Substitutions in an antibody Fv against a J domain-containing protein

The target is a J domain-containing protein from Bilateria, possibly a single domain of it: MERAQRLSKASTRRDYFKILGLTRGANKKDVLKAYRKLAAEYHPDRFTSEAEKREAEKKFIDITAAKEVLTDQGTSKMANI

Starting Fv, numbered sequentially along each chain: VH: EVQLVESGGGLVQPGGSLRLSCAASGFTSSNEWMHWVRQAPGKGLEWVARIRPSDGLTNYADSVKGRFTISADTSKNTAYLQMNSLRAEDTAVYYCARTDWDKTDGAILYWGQGTLVTVSS VL: DIQMTQSPSSLSASVGDRVTITCRASQDVSFWLAWYQQKPGKAPKLLIYSADRLQSGVPSRFSGSGSGTDFTLTISSLQPEDFATYYCQQVLRSPLTFGQGTKVEIK

All structures are modelled and all binding effects are predicted from them, not measured.

1. Heavy-chain leucine 57 to aspartate. In the modelled complex, this mutant binds more favorably than its parent, the starting design. Leu57 only grazes target Lys53, whereas Asp57 forms a salt bridge with it from CDR-H2, which probably accounts for the gain. The mutant becomes the parent.

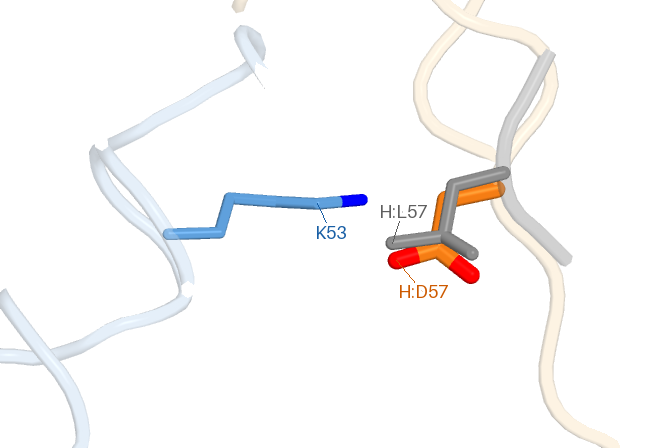
Heavy-chain leucine 57 to aspartate beside target Lys53, with the old side chain gray, the new one orange and the target blue. Each close-up shows one of several predicted models, with close polar atoms joined by dashes; the text counts only contacts that most of the models share.

2. Heavy-chain serine 54 to aspartate and light-chain phenylalanine 31 to methionine. The binder bearing both is predicted to stick far worse than the parent. Ser54 brushes target Thr48, and Phe31 lies against target Tyr35 and Arg36. The mutant cannot be placed reliably. Losing the ring may matter, but neither substitution is tested alone.

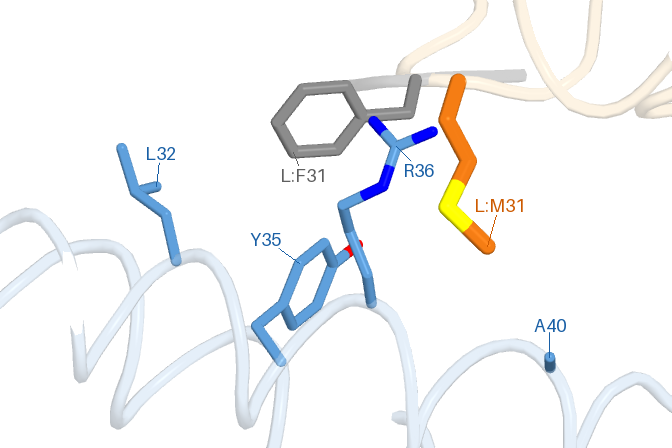
Light-chain phenylalanine 31 to methionine, with target Leu32, Tyr35, Arg36 and Ala40.

3. If we change heavy-chain arginine 52 to asparagine, predicted binding stays about level. Arg52 hydrogen-bonds to the backbone of target Asp45 and Phe47 but sits near the positive target Lys53. The shorter Asn52 gives up those bonds, while heavy-chain Ser54 settles against target Thr48. That contact and reduced repulsion may offset the loss. The parent stays.

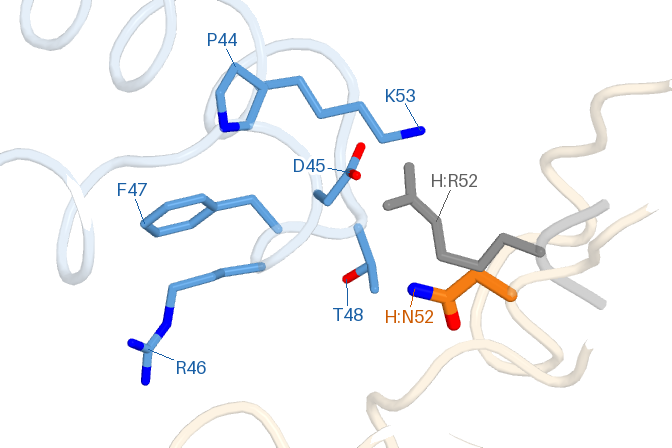
Heavy-chain arginine 52 to asparagine, with target Asp45, Phe47, Thr48 and Lys53.

4. Light-chain arginine 93 to lysine. This mutant is computed to be about as good a binder as the parent. Neither side chain makes a lasting target contact from this CDR-L3 position, consistent with the lack of effect. Arg93 stays.

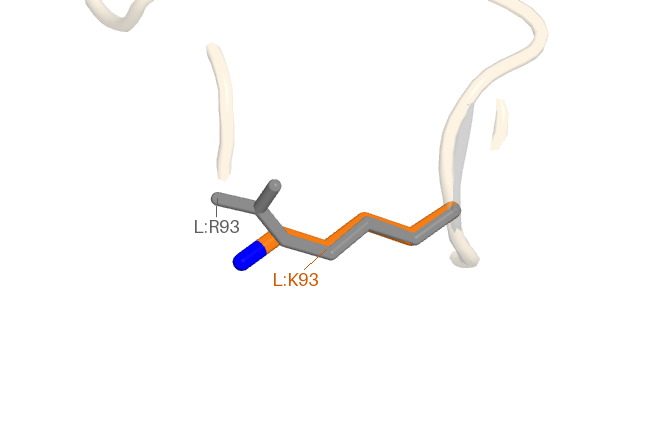
Light-chain arginine 93 to lysine, with no target residue near enough to draw.

5. Light-chain tryptophan 32 to histidine. The predicted outcome against the parent is a large loss. Trp32, in CDR-L1, covers target Ala39, Ala40, His43 and Phe60, and the mutant finds no dependable binding position. Histidine is probably too small and polar for this mostly hydrophobic patch.

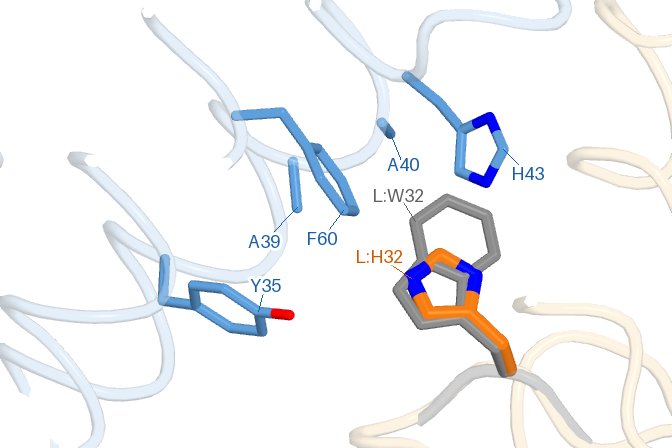
Light-chain tryptophan 32 to histidine, laid onto the parent's pose, with target Ala39, Ala40, His43 and Phe60.

6. Light-chain tryptophan 32 to tyrosine and aspartate 52 to glutamine. The pair is expected to be highly detrimental to binding. The Fv docks differently: Tyr32 leaves the hydrophobic patch, hydrogen-bonds to target Asp15 and rests on target Phe17 and Arg24. Gln52 lacks the salt bridge that Asp52 makes with target Arg36. Either substitution could be responsible.

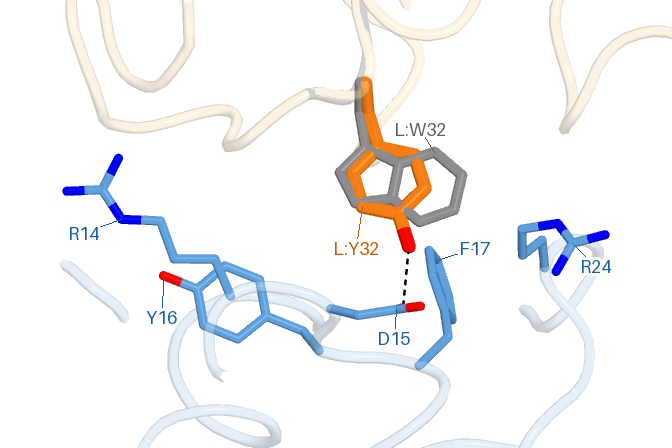
Light-chain tryptophan 32 to tyrosine, with the parent laid onto the new pose near target Asp15, Phe17 and Arg24.

7. Heavy-chain tryptophan 33 to lysine and aspartate 55 to alanine. In the modelled complex, this mutant binds more favorably than the parent. Lys33, in CDR-H1, trades a hydrogen bond to the backbone of target Asp45 for a salt bridge with its side chain, and bonds to the backbone of target Ile81. Ala55 gives up a salt bridge to target Lys53. The Fv shifts, heavy-chain Arg52 replaces Arg50 in pairing with target Asp45, and heavy-chain Asn31 and Asn59 gain hydrogen bonds. The benefit may lie in this whole rearrangement. Both substitutions carry forward.

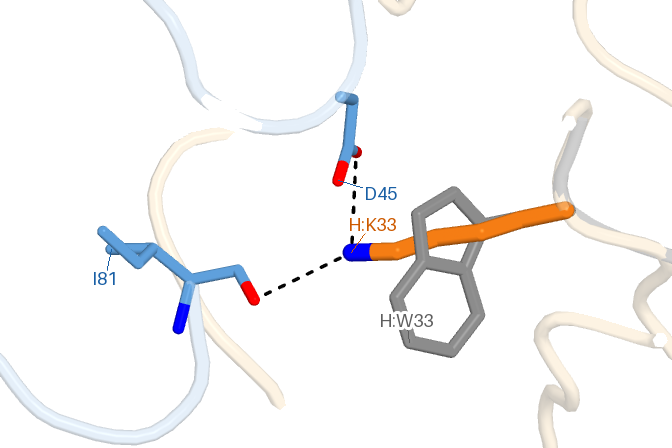
Heavy-chain tryptophan 33 to lysine, with the old binder laid onto the new pose near target Asp45 and Ile81.

8. Heavy-chain aspartate 57 to leucine. The binder bearing this reversion is predicted to stick far worse than the parent. Asp57 has no stable target contact in this parent and Leu57 only skims target Lys53, so local contacts do not explain the drop. Losses elsewhere, including the salt bridge from heavy-chain Asp105 to target Arg46, may contribute.

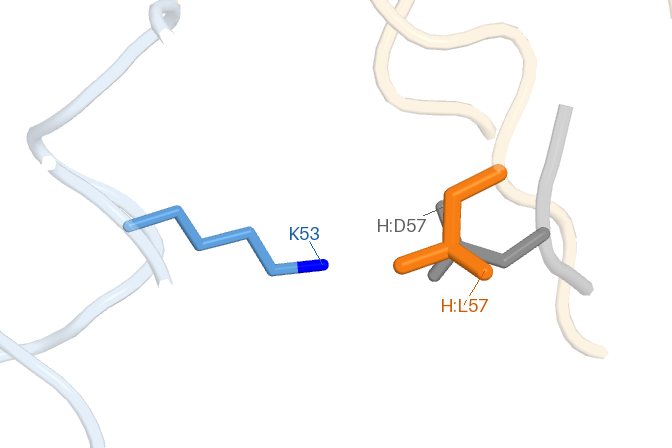
Heavy-chain aspartate 57 to leucine, with target Lys53.

9. If we change heavy-chain lysine 33 to tryptophan and aspartate 57 to leucine, we see looser predicted binding. The Fv shifts, Trp33 swaps the salt bridge with target Asp45 for a hydrogen bond to its backbone, and Leu57 leans on target Lys53. Leucine is the likelier culprit, since it fares worse than aspartate in both single comparisons.

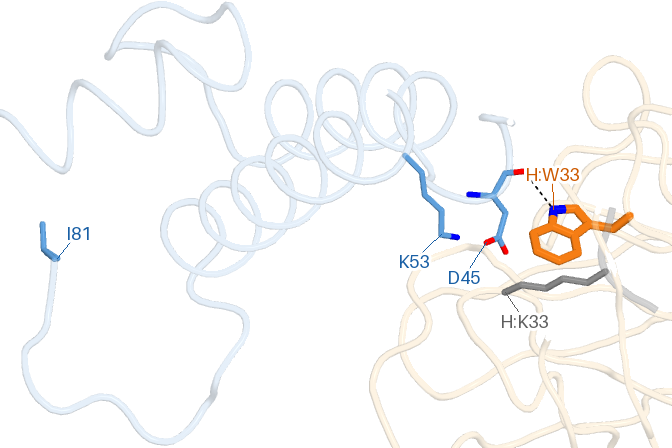
Heavy-chain lysine 33 to tryptophan, with target Asp45, Lys53 and Ile81.

10. Heavy-chain aspartate 105 to asparagine, with light-chain aspartate 28 to asparagine, arginine 53 to tyrosine and leucine 92 to tyrosine. This mutant is computed to be a far worse binder than the parent. In the parent, Asp105 pairs with target Arg46 and Asp28 with target Lys67, Arg53 lies near target Arg36, and Leu92 grazes target Asn80 and Ile81. Neutral amides cannot keep those salt bridges, but with four substitutions and no trustworthy model the cause is unresolved.

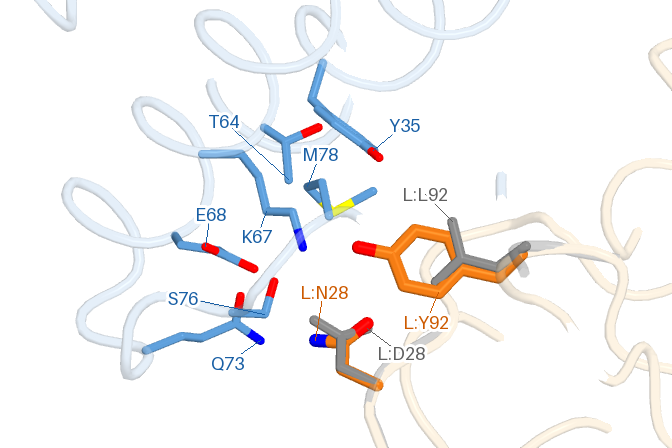
Light-chain aspartate 28 to asparagine and leucine 92 to tyrosine, laid onto the parent's pose, with target Lys67, Glu68, Gln73 and Met78.

11. Light-chain serine 30 to alanine and phenylalanine 31 to glutamate. The predicted result is a large loss against the parent. Both original residues touch target Tyr35, and Phe31 also covers target Arg36 and Ala39. No convincing complex emerges. As in mutant 2, removing the ring is a plausible cause, though again it is not isolated.

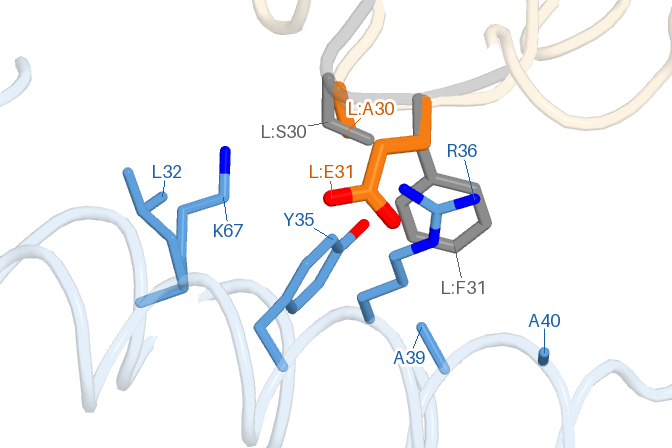
Light-chain serine 30 to alanine and phenylalanine 31 to glutamate, laid onto the parent's pose, with target Tyr35, Arg36 and Ala39.

12. Heavy-chain lysine 33 to tyrosine and alanine 107 to proline, with light-chain tryptophan 32 to phenylalanine and arginine 93 to lysine. The set is expected to be detrimental to binding. The Fv shifts, and Tyr33 touches target Asp45 without a salt bridge. Phe32 holds the hydrophobic patch, and Lys93 bonds to the backbone of target Asn80. Position 107 makes no lasting contact either way, though proline could strain CDR-H3. The effects cannot be separated.

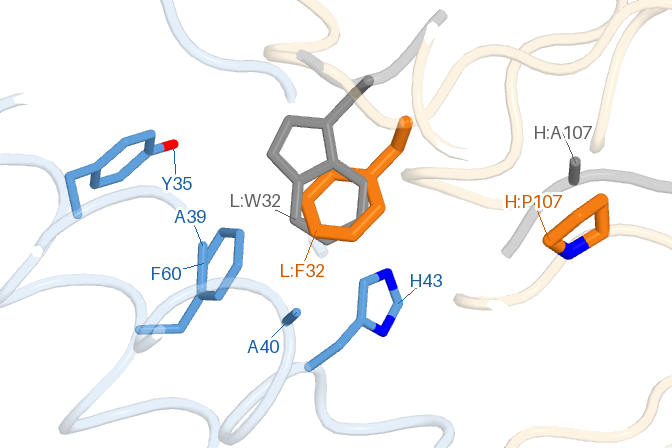
Light-chain tryptophan 32 to phenylalanine and heavy-chain alanine 107 to proline, with target Ala39, Ala40, His43 and Phe60.

13. Light-chain arginine 93 to lysine. In the modelled complex, this mutant binds less favorably than the parent. Arg93 now rests against target Asn80 and Ile81, and lysine loses that contact. This may explain why a substitution that is neutral in mutant 4 carries a cost here.

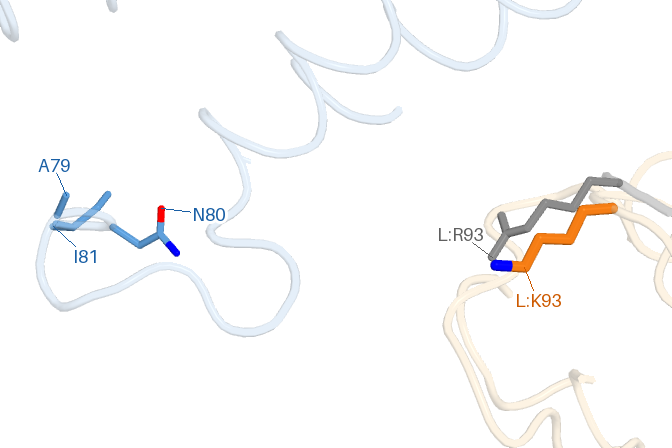
Light-chain arginine 93 to lysine, with target Ala79, Asn80 and Ile81.

14. Heavy-chain asparagine 31 to serine and light-chain leucine 92 to lysine. The binder bearing both is predicted to stick far worse than the parent. Asn31 hydrogen-bonds to target Lys53 and the backbone of target Asp45 and Phe47, whereas Ser31 merely rests on target Thr48. Lys92 loses leucine's faint contact with target Asn80 and Ile81. The missing bonds and the added charge could both contribute.

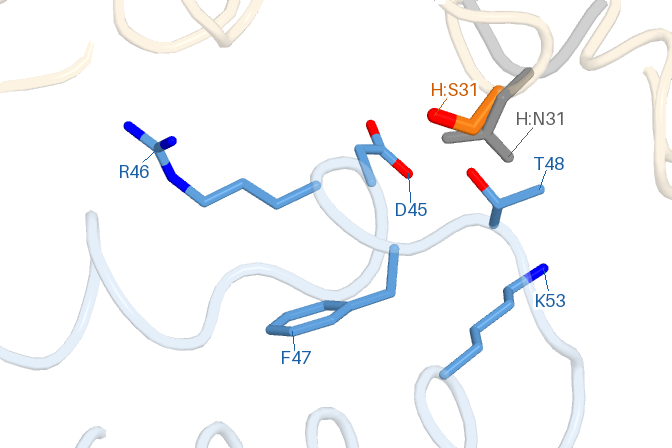
Heavy-chain asparagine 31 to serine, with target Asp45, Phe47, Thr48 and Lys53.

15. If we change light-chain arginine 53 to phenylalanine, we see much looser predicted binding. Arg53, in CDR-L2, sits near the like-charged target Arg36, and Phe53 lies against that residue instead, which looks favorable. Light-chain Asp28 loses a hydrogen bond to target Gln73, but the contacts do not explain so large a drop.

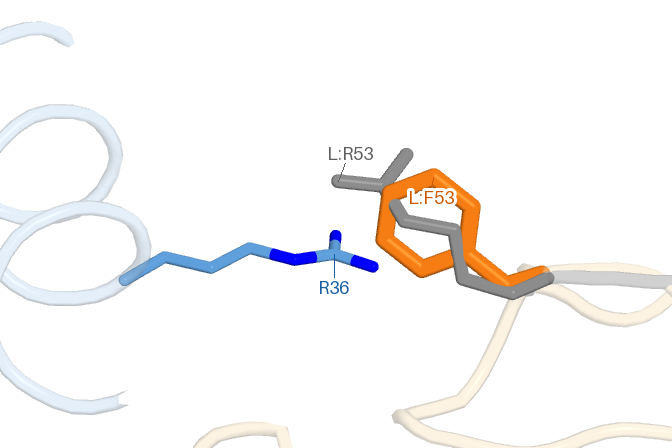
Light-chain arginine 53 to phenylalanine, with target Arg36.

16. Heavy-chain lysine 33 to tryptophan and arginine 52 to asparagine, with light-chain tryptophan 32 to phenylalanine and arginine 93 to lysine. This mutant is computed to be a better binder than the parent. The Fv shifts, Trp33 regains its bond to the backbone of target Asp45, and Asn52 sheds both a salt bridge to that residue and a like charge near target Lys53. Heavy-chain Arg50 and Asp57 pair again with target Asp45 and Lys53, respectively. Phe32 loses a hydrogen bond to target Tyr35 but adds target Ala40 and Met78 to its contacts, and Lys93 bonds to the backbone of target Asn80. Neither Asn52 nor Lys93 helps alone, and both light-chain substitutions occur in mutant 12, so the gain probably depends on the combination. All four are kept.

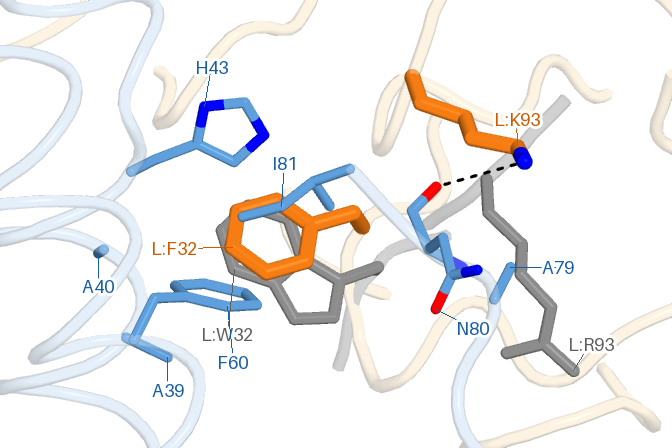
Light-chain tryptophan 32 to phenylalanine and arginine 93 to lysine, with target Ala39, His43, Phe60, Asn80 and Ile81.

Mutant 16 is the best overall, with a confidently modelled interface and far better predicted binding than the start. It differs from the start by heavy-chain Asn52, Ala55 and Asp57 and light-chain Phe32 and Lys93.

Final Fv: VH: EVQLVESGGGLVQPGGSLRLSCAASGFTSSNEWMHWVRQAPGKGLEWVARINPSAGDTNYADSVKGRFTISADTSKNTAYLQMNSLRAEDTAVYYCARTDWDKTDGAILYWGQGTLVTVSS VL: DIQMTQSPSSLSASVGDRVTITCRASQDVSFFLAWYQQKPGKAPKLLIYSADRLQSGVPSRFSGSGSGTDFTLTISSLQPEDFATYYCQQVLKSPLTFGQGTKVEIK

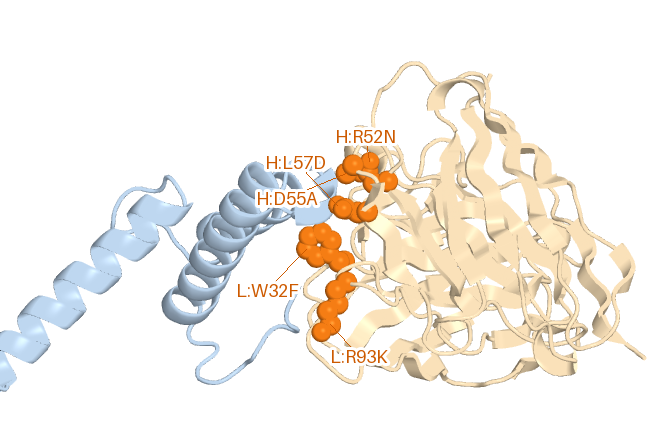
The final complex, with the target pale blue, the binder pale orange and side chains that differ from the start as orange spheres.

The predictions favor nonpolar aromatic rings against the target's helices: light-chain Phe31 on target Tyr35, Arg36 and Ala39, and phenylalanine or tryptophan at light-chain 32 on target Ala39, Ala40, His43 and Phe60. Heavy-chain Trp33 and Trp101 cover target Asp45, while light-chain Leu92 and Lys93 hold the target's tail from Met78 to Ile81. Complementary charges surround these contacts, with heavy-chain Arg50, Asp57 and Asp102 meeting target Asp45, Lys53 and Arg46, and light-chain Asp52 meeting target Arg36.

The predictions disfavor leucine at heavy-chain 57, histidine at light-chain 32 and phenylalanine at light-chain 53. Combined substitutions also warn, less firmly, against replacing light-chain Phe31 or neutralizing light-chain Asp28 and Asp52. The preferred side chains at heavy-chain 33 and 52 and light-chain 93 appear to depend on how the Fv sits, so they are best judged together.